# Reading an interface through its replacements: a minibinder on a MarR-type domain

Target, an HTH marR-type domain-containing protein from Cytophagales (possibly one domain of a longer protein): MLRNVIFYSIDKAIRQYRKLAQANIDRAGIAITVDQWLVLQVIREKDDVTQMEIAEQVFKDQASVARIIRLLLNHGLLTSEALPGDGRRSRLRVTAAGEKTLAAVEPIVLNNRQIALKGISEDDLTLLRHVLDRISANCSTLSSH

Starting minibinder, 72 residues: MSLRERLRKAFIKELEKLLKETDDPRMRRRVKAYIEAMKDAPGASEAEIRLKIQAYSETIARLKNGESDERF

Structure prediction before any mutation:
């Protein structure tokens, strides 16, 4: 029974959480999607991140990430600057406006987690993370190479 | 002055002190954004102000410990 439905349950949980998150961002009047927020977070964490690396971390194809980056540049939440020591290459930086937007979203993310994780113990979350990590590792290993 | 305004002003003062005390560019950018966010909501409820204070305080603590930003 459980082995037959566990992935449906995982998919439903993350889809419901993403809906909650976007709804609360929209209610606050912040013009950013969950995916745009994730892309900003990845770029803020690593200054010289590539679009391929961003795509891997946000689970989207490179074309989708390129479109998100272009939107964030046009909205002034990101900027492009020359890499130190290599004027032909550029890197993405979160602007002051981008940091302000991310700061506005932070209390919303905290509230979303409080709602979604209500009644779930730290021990259960620790076990859940371990199980999900193992499933992900199993799926990444090809038996035939 | 109302409780919410006392909370807001006290936390901004704490953030301004932290900004003067840190040289870490990542922390400085973040704290500047938090100060602006605390100032930009004149109509915010006490609950909204407390949620901002909790969220920003937790992030500051994580960054002081060298931890990564949260992923959604």
């Amino acid at each position: 029974m459980l082995r037959n439905v566990i992935f449906y349950s995982i998919d439903k949980a993350i889809r419901q959480y993403r809906k909650l998150a976007q709804a609360n961002i929209d209610r606050a009047g912040i013009a950013i999607t969950v995916d745009q927020w994730l892309v900003l977070q990845v770029i803020r964490e690593k200054d010289d991140v590539t679009q391929m690396e961003i795509a891997e971390q946000v689970f989207k194809d490179q074309a989708s990430v390129a479109r998100i980056i272009r939107l964030l540049l046009n909205h002034g939440l990101l900027t492009s600057e020359a890499l130190p020591g290599d004027g032909r290459r550029s890197r993405l930086r979160v602007t002051a406006a981008g940091e302000k937007t991310l700061a506005a979203v932070e209390p919303i993310v905290l509230n979303n987690r409080q709602i979604a994780l209500k009644g779930i113990s730290e021990d259960d979350l620790t076990l859940l993370r371990h199980v999900l990590d193992r499933i992900s590792a199993n799926c990444s290993t090809l038996s035939s190479h | 002055m109302s409780l919410r305004e006392r909370l807001r002003k006290a936390f901004i003062k704490e953030l301004e002190k932290l900004l003067k005390e840190t040289d870490d560019p990542r922390m400085r950018r973040r704290v500047k954004a938090y100060i602006e966010a605390m100032k930009d909501a004149p109509g915010a409820s006490e609950a909204e102000i407390r949620l901002k204070i909790q969220a920003y305080s937790e992030t500051i603590a994580r960054l002081k410990n060298g931890e990564s930003d949260e992923r959604f």

## The site

MarR-type proteins are typically transcription regulators that bind DNA. The site used here lies mostly on target helices. One stretch, K100 to N111, mixes small, greasy and charged residues: A103, E106, P107 and L110 all sit in it. A second area gathers Y17, V34, W37 and L38 into a hydrophobic patch, and the charged residues R44, E45 and R113 lie among the site's other contacts.

The binder approaches with three parts. Helix 2 brings R30, A33, Y34 and D40; helix 3 brings L51, K52, Q54, A55, Y56 and T59; the loop at the end of the chain brings S68 to F72. In the starting model, F72 sits in the hydrophobic patch, while Y34 and Y56 both reach A103 and E106.

Read all structures and binding outcomes below as computed forecasts, not measurements. Each mutant is built on the best design so far and compared with it. At first, that is the starting design.

## E36Q + Y56M

Good or bad for predicted binding: E36Q on helix 2 together with Y56M on helix 3?

Bad, and by a wide margin; the starting design remains the best so far. Binder Y56 begins with its side chain hydrogen-bonded to the backbone of target A103, and it also rests against A103, E106 and P107. M56 keeps only faint contact with A103 and E106. E36 has just a slight touch on K100, and Q36 has no steady contact. The likely reason is the loss of tyrosine's polar, aromatic side chain, since methionine cannot replace that hydrogen bond, though the pair is not separated here.

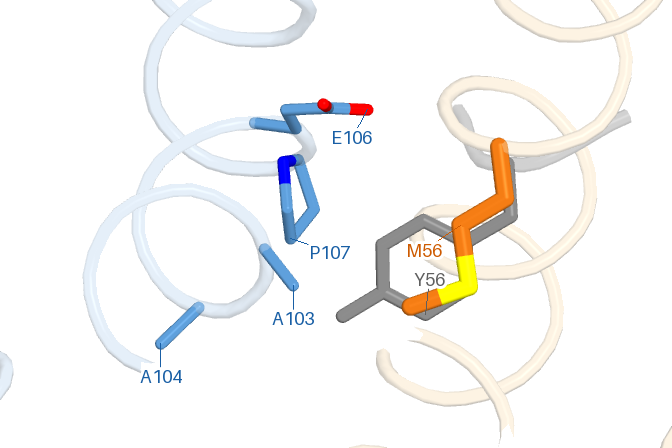
Close-up of Y56M, old side chain in gray and new one in orange, with target residues A103, A104, E106 and P107 in blue. Throughout, dashed lines are the polar contacts of just the one model drawn; the text follows the consensus of the predictions, so the two can differ.

## R71D

Does R71D, in the end loop, leave the predicted binding intact?

No, it is expected to impair binding, so the best design so far is unchanged. R71 forms a salt bridge with target E45, a hydrogen bond with Q57 and a contact with V42. D71 has only weak touches on W37, V109 and R113, and the neighboring E70 loses its backbone hydrogen bond to Q41. Probably the acid suffers because it cannot pair with acidic E45 and finds no firm contact instead.

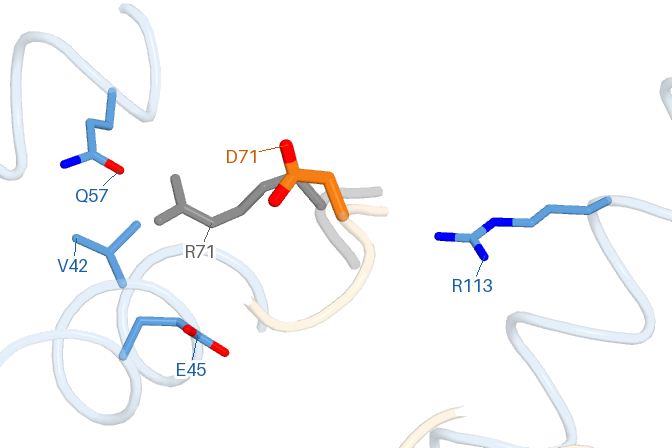
Close-up of R71D with target residues V42, E45, Q57 and R113.

## E58L + S68M

Would you keep the mutant that joins E58L on helix 3 with S68M in the end loop, or drop it?

Either way; predicted binding hardly shifts, and the best design so far is not replaced. E58 only grazes target L110, whereas L58 sits firmly against it. S68 gives up its hydrogen bond to E45, and M68 leans on that same residue instead. Perhaps the greasy gain and the polar loss offset each other, but the two replacements are not tested apart.

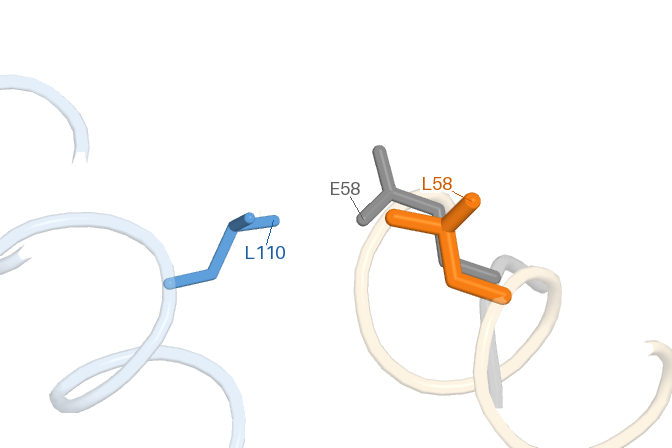
Close-up of E58L with target residue L110.

## K52L + R71I

Does the mutant carrying K52L on helix 3 and R71I in the end loop weaken or strengthen the predicted association with the target?

It weakens it, and heavily; the starting design is still the one to beat. L52 stays against P107 just as K52 does. At position 71, the salt bridge with E45 and the hydrogen bond with Q57 disappear, leaving I71 with light touches on W37, L38, V42, Q57 and R113. Y56 also loses its contact with P107. Isoleucine's inability to make polar contacts is a plausible cause, although K52L may contribute.

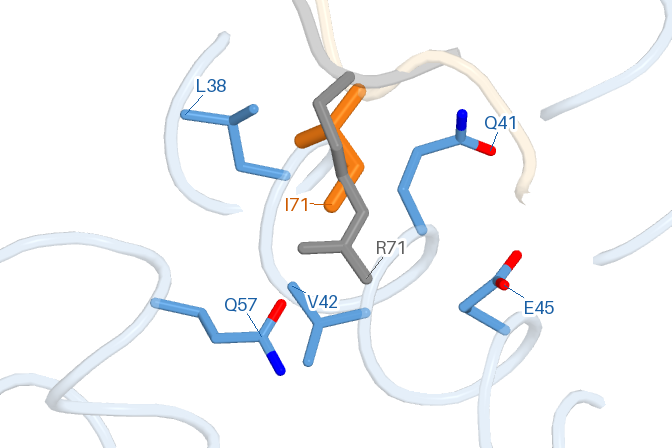
Close-up of R71I with target residues L38, Q41, V42, E45 and Q57.

## D40E

I'd be very thankful if you could tell me whether the D40E mutant, altered on helix 2, is predicted to lose or gain affinity relative to the best design so far.

Neither loss nor gain to speak of, so the best design so far stays as it is. D40 forms a salt bridge with target K100, and so does E40. The two acids carry the same charge, which probably explains the small effect. F72 loses its contact with L38 in this model, without a visible penalty.

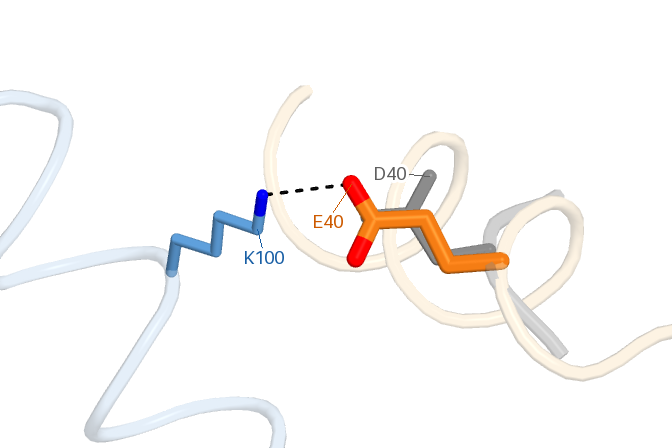
Close-up of D40E with target residue K100.

## F72Y

Good or bad for predicted binding: F72Y, at the very end of the chain?

Neither good nor bad, and the starting design holds its place. F72 lies against Y17, R18, V34, W37 and L38. Y72 keeps all of these except W37 and adds a hydrogen bond to R18. The ring that fills the patch is retained, which likely matters more than the added hydroxyl.

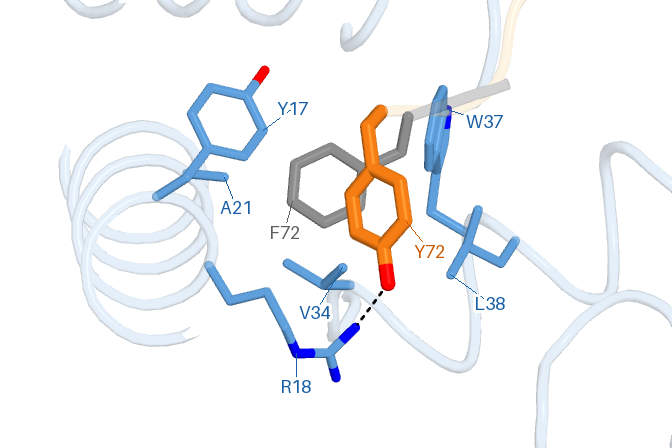
Close-up of F72Y with target residues Y17, R18, A21, V34, W37 and L38.

## E36D

Does E36D, on helix 2, leave the predicted binding intact?

Yes, essentially untouched; the best design so far does not change. E36 makes only a glancing contact with target K100, and the shorter D36 makes no steady one. With so little there to begin with, little is likely to be lost.

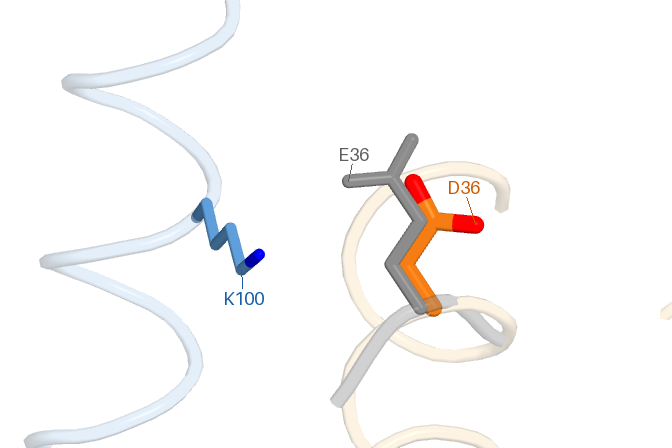
Close-up of E36D with target residue K100.

## A37V

Would you keep the A37V mutant, altered on helix 2, or drop it?

Keep it; binding is predicted to improve, and this mutant becomes the best design so far. A37 only brushes target A103. V37 presses against both A103 and A104, and nearby R30 gains a salt bridge with E106. The larger hydrophobic side chain probably covers more of this alanine-lined surface.

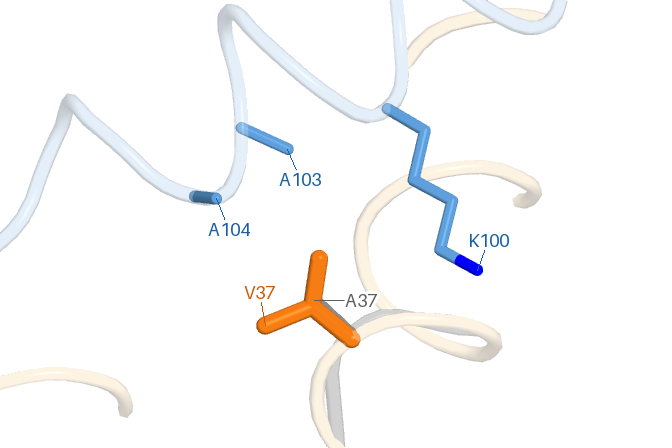
Close-up of A37V with target residues K100, A103 and A104.

## R71Q

Now on the V37 background, does the R71Q mutant weaken or strengthen the predicted association with the target?

It does neither to any real degree, and the V37 design stays in front. R71's salt bridge with E45 and hydrogen bond with Q57 give way to a hydrogen bond between Q71 and R113. E70 shifts too: it loses its backbone hydrogen bond to Q41 and its salt bridge with R113, but gains contact with E45. Glutamine is uncharged yet still polar, so its new hydrogen bond may make up for part of the loss.

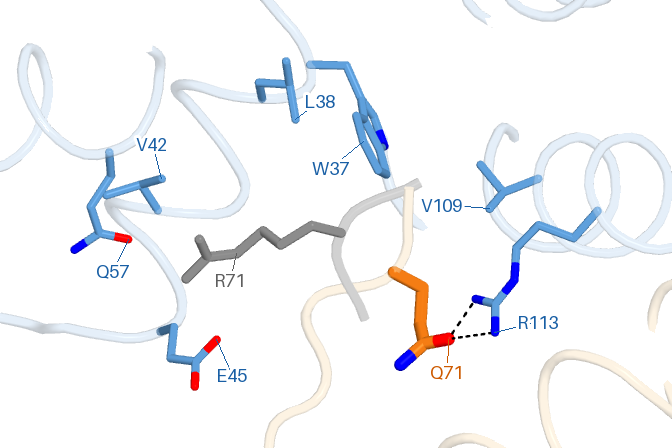
Close-up of R71Q with target residues W37, L38, V42, E45, Q57, V109 and R113.

## F72W

I'd be very thankful if you could tell me whether the F72W mutant, altered at the last residue, is predicted to lose or gain affinity relative to the best design so far.

Neither, as far as the prediction can tell; the V37 design is kept. In this background F72 touches Y17, R18 and W37, with backbone hydrogen bonds to Y17 and R113. W72 lies against Y17, R18, V34 and L38 and keeps only the backbone bond to R113. Another large aromatic ring still occupies the patch, which probably accounts for the similar result.

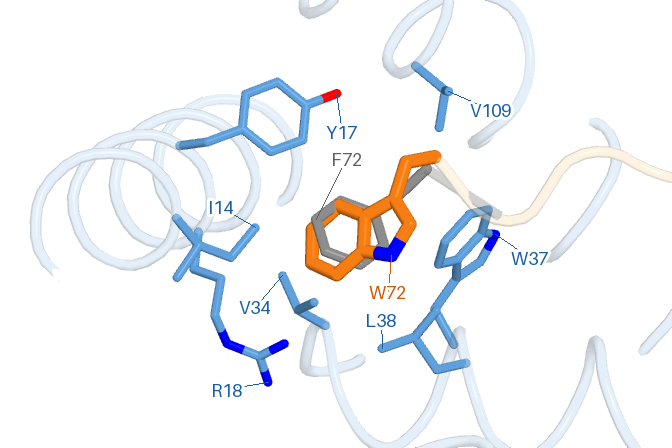
Close-up of F72W with target residues I14, Y17, R18, V34, W37, L38 and V109.

## L51H + Q54V

Good or bad for predicted binding: L51H and Q54V, both on helix 3?

Bad; binding is expected to suffer, and the V37 design remains the best so far. L51 sits against target P107, L110 and N111, but H51 only skims P107. Q54 rests on L110, while V54 scarcely reaches it. R30 also loses its salt bridge with E106, and a new backbone hydrogen bond from R71 to R113 does not make up the difference. Weaker contact around L110 is a likely cause, but the share of each replacement is unknown.

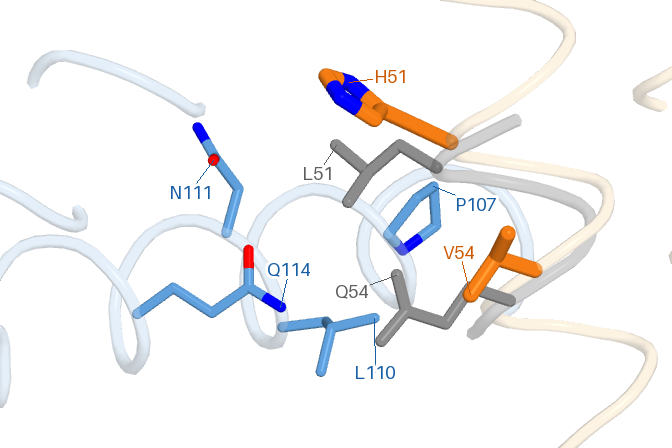
Close-up of L51H and Q54V with target residues P107, L110, N111 and Q114.

## R26A + E58L

Does the pairing of R26A on helix 2 with E58L on helix 3 leave the predicted binding intact?

Yes, nearly unchanged, so the V37 design carries on. R26 has only slight contact with target R44 and E45, and A26 has no steady contact. L58 again settles against L110, where E58 merely grazes it. The added greasy contact brings no visible benefit, and the contacts do not show why.

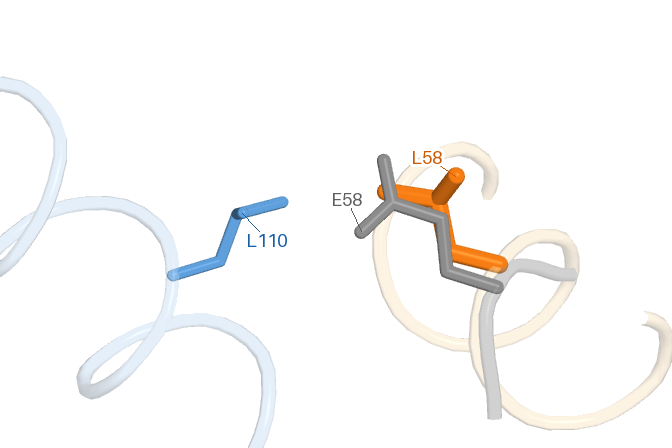
Close-up of E58L with target residue L110.

## D69T + E70F

Would you keep the mutant with D69T and E70F, neighbors in the end loop, or drop it?

Keep it; binding is predicted to improve, and it takes over as the best design so far. D69 gives up a salt bridge with target R44, while T69 hydrogen-bonds to E45 through both backbone and side chain. E70 loses its salt bridge with R113 and its backbone bond to Q41; F70 lies against L38 and Q41 instead. R71 drops its side-chain bonds to E45 and Q57 but gains a backbone hydrogen bond to Q41. Removing two acids from a stretch near E45 may help, though the gain belongs to the pair.

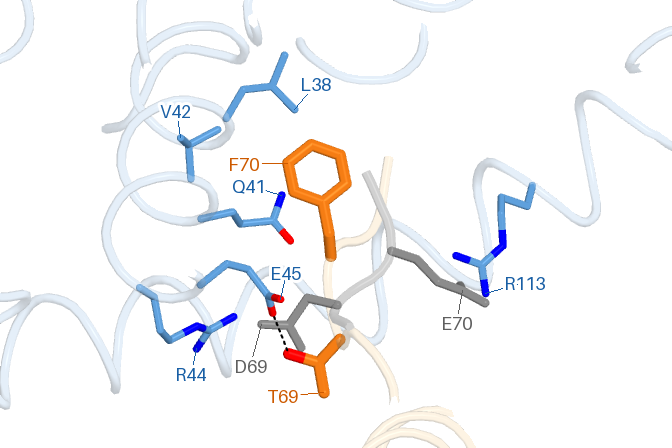
Close-up of D69T and E70F with target residues L38, Q41, V42, R44, E45 and R113.

## E58L + F70L

On this new background, does the mutant with E58L on helix 3 and F70L in the end loop weaken or strengthen the predicted association with the target?

Neither, to any clear extent; the T69, F70 design is retained. L58 gains its contact with L110 once more. L70 leaves L38 but keeps Q41, adds V42 and E45, and makes a backbone hydrogen bond to E45. Leucine is also hydrophobic, which may be why it serves about as well here.

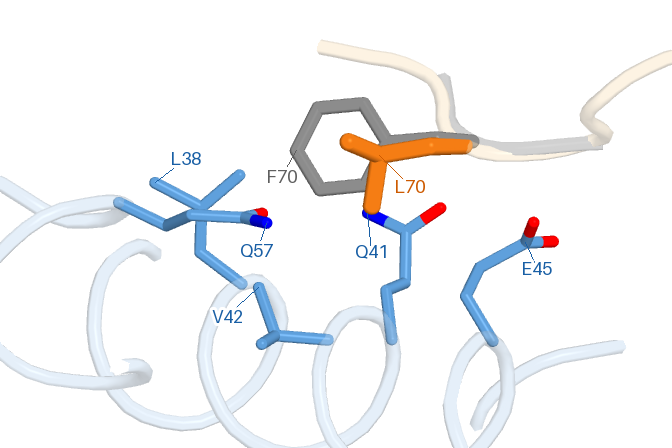
Close-up of F70L with target residues L38, Q41, V42, E45 and Q57.

## E36W

I'd be very thankful if you could tell me whether the E36W mutant, altered on helix 2, is predicted to lose or gain affinity relative to the best design so far.

It shows no clear loss or gain, and the best design so far stands. In this background E36 has a salt bridge with target K100 as well as contact with it. W36 loses the salt bridge but still lies against K100. The remaining contact may offset the lost charge pairing.

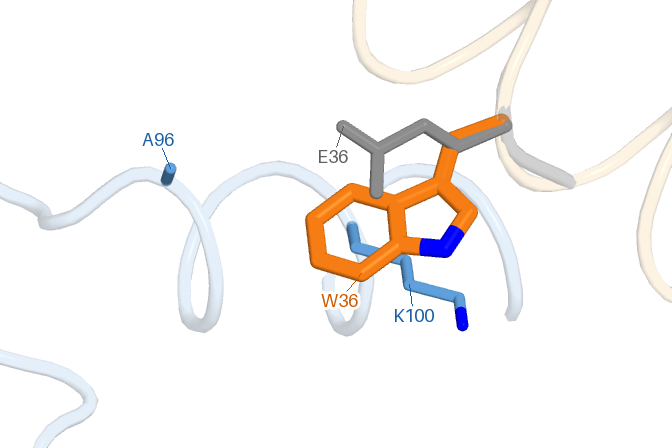
Close-up of E36W with target residues A96 and K100.

## A55E + F70K

Good or bad for predicted binding: A55E on helix 3 with F70K in the end loop?

Bad, by a large margin, so the best design so far is left in place. E55 still touches E106, P107 and L110, as A55 does, but now brings a negative charge close to acidic E106. K70 leaves L38, keeps Q41, and picks up V42, E45 and a hydrogen bond to Q57. Y56 loses its contact with E106. Repulsion between E55 and E106 is a reasonable suspect, but the two replacements are not separated.

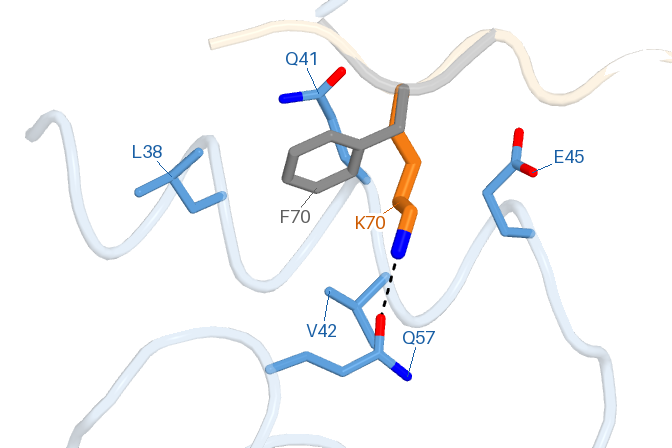
Close-up of F70K with target residues L38, Q41, V42, E45 and Q57.

## The design that comes out ahead

The overall best is the starting design plus A37V, D69T and E70F, predicted to bind better than the start: MSLRERLRKAFIKELEKLLKETDDPRMRRRVKAYIEVMKDAPGASEAEIRLKIQAYSETIARLKNGESTFRF

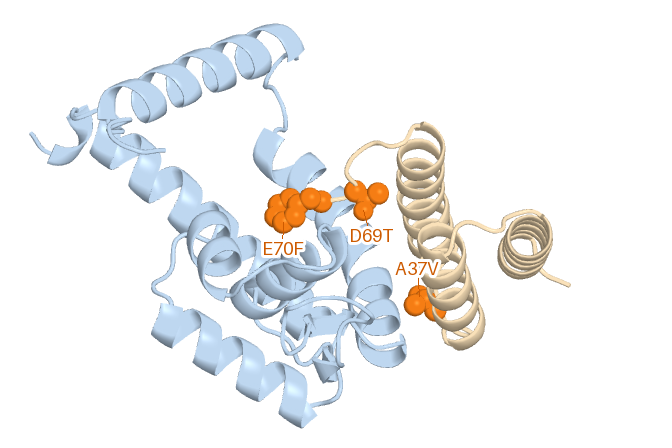
The whole final complex, target in pale blue and binder in pale orange, with the side chains that differ from the start as orange spheres.

## What this target wants from a binder

Along target helix residues K100 to N111, the predictions favor close-fitting side chains with a few well-placed polar groups. Position 37 does well with valine, which covers A103 and A104 better than alanine. Tyrosine is the safer choice at 56, where it combines a hydrogen bond with broad contact; methionine there comes with a large predicted loss, although E36Q is present too. L51 and Q54 are worth keeping together, because the H51, V54 pair does worse. At 55, small alanine suits the space beside E106, and adding an acid there looks risky, with the doubt that F70K accompanies it.

At 40, either acid can pair with K100. Position 36 is forgiving: aspartate and tryptophan each change little. Leucine at 58 gains contact with L110 but shows no benefit in any of the three pairs that include it.

In the end loop, position 72 wants an aromatic ring for the patch around Y17 and R18, and phenylalanine, tyrosine and tryptophan serve about equally. T69 and F70 are favored as a pair, with leucine apparently tolerated at 70. Position 71 accepts arginine or glutamine; aspartate is predicted to hurt, and isoleucine is suspect, though it is tested only alongside K52L. Overall, the predictions favor matching the greasy patches with hydrophobic or aromatic side chains, pairing K100 with an acid, and avoiding new acids close to E45 and E106.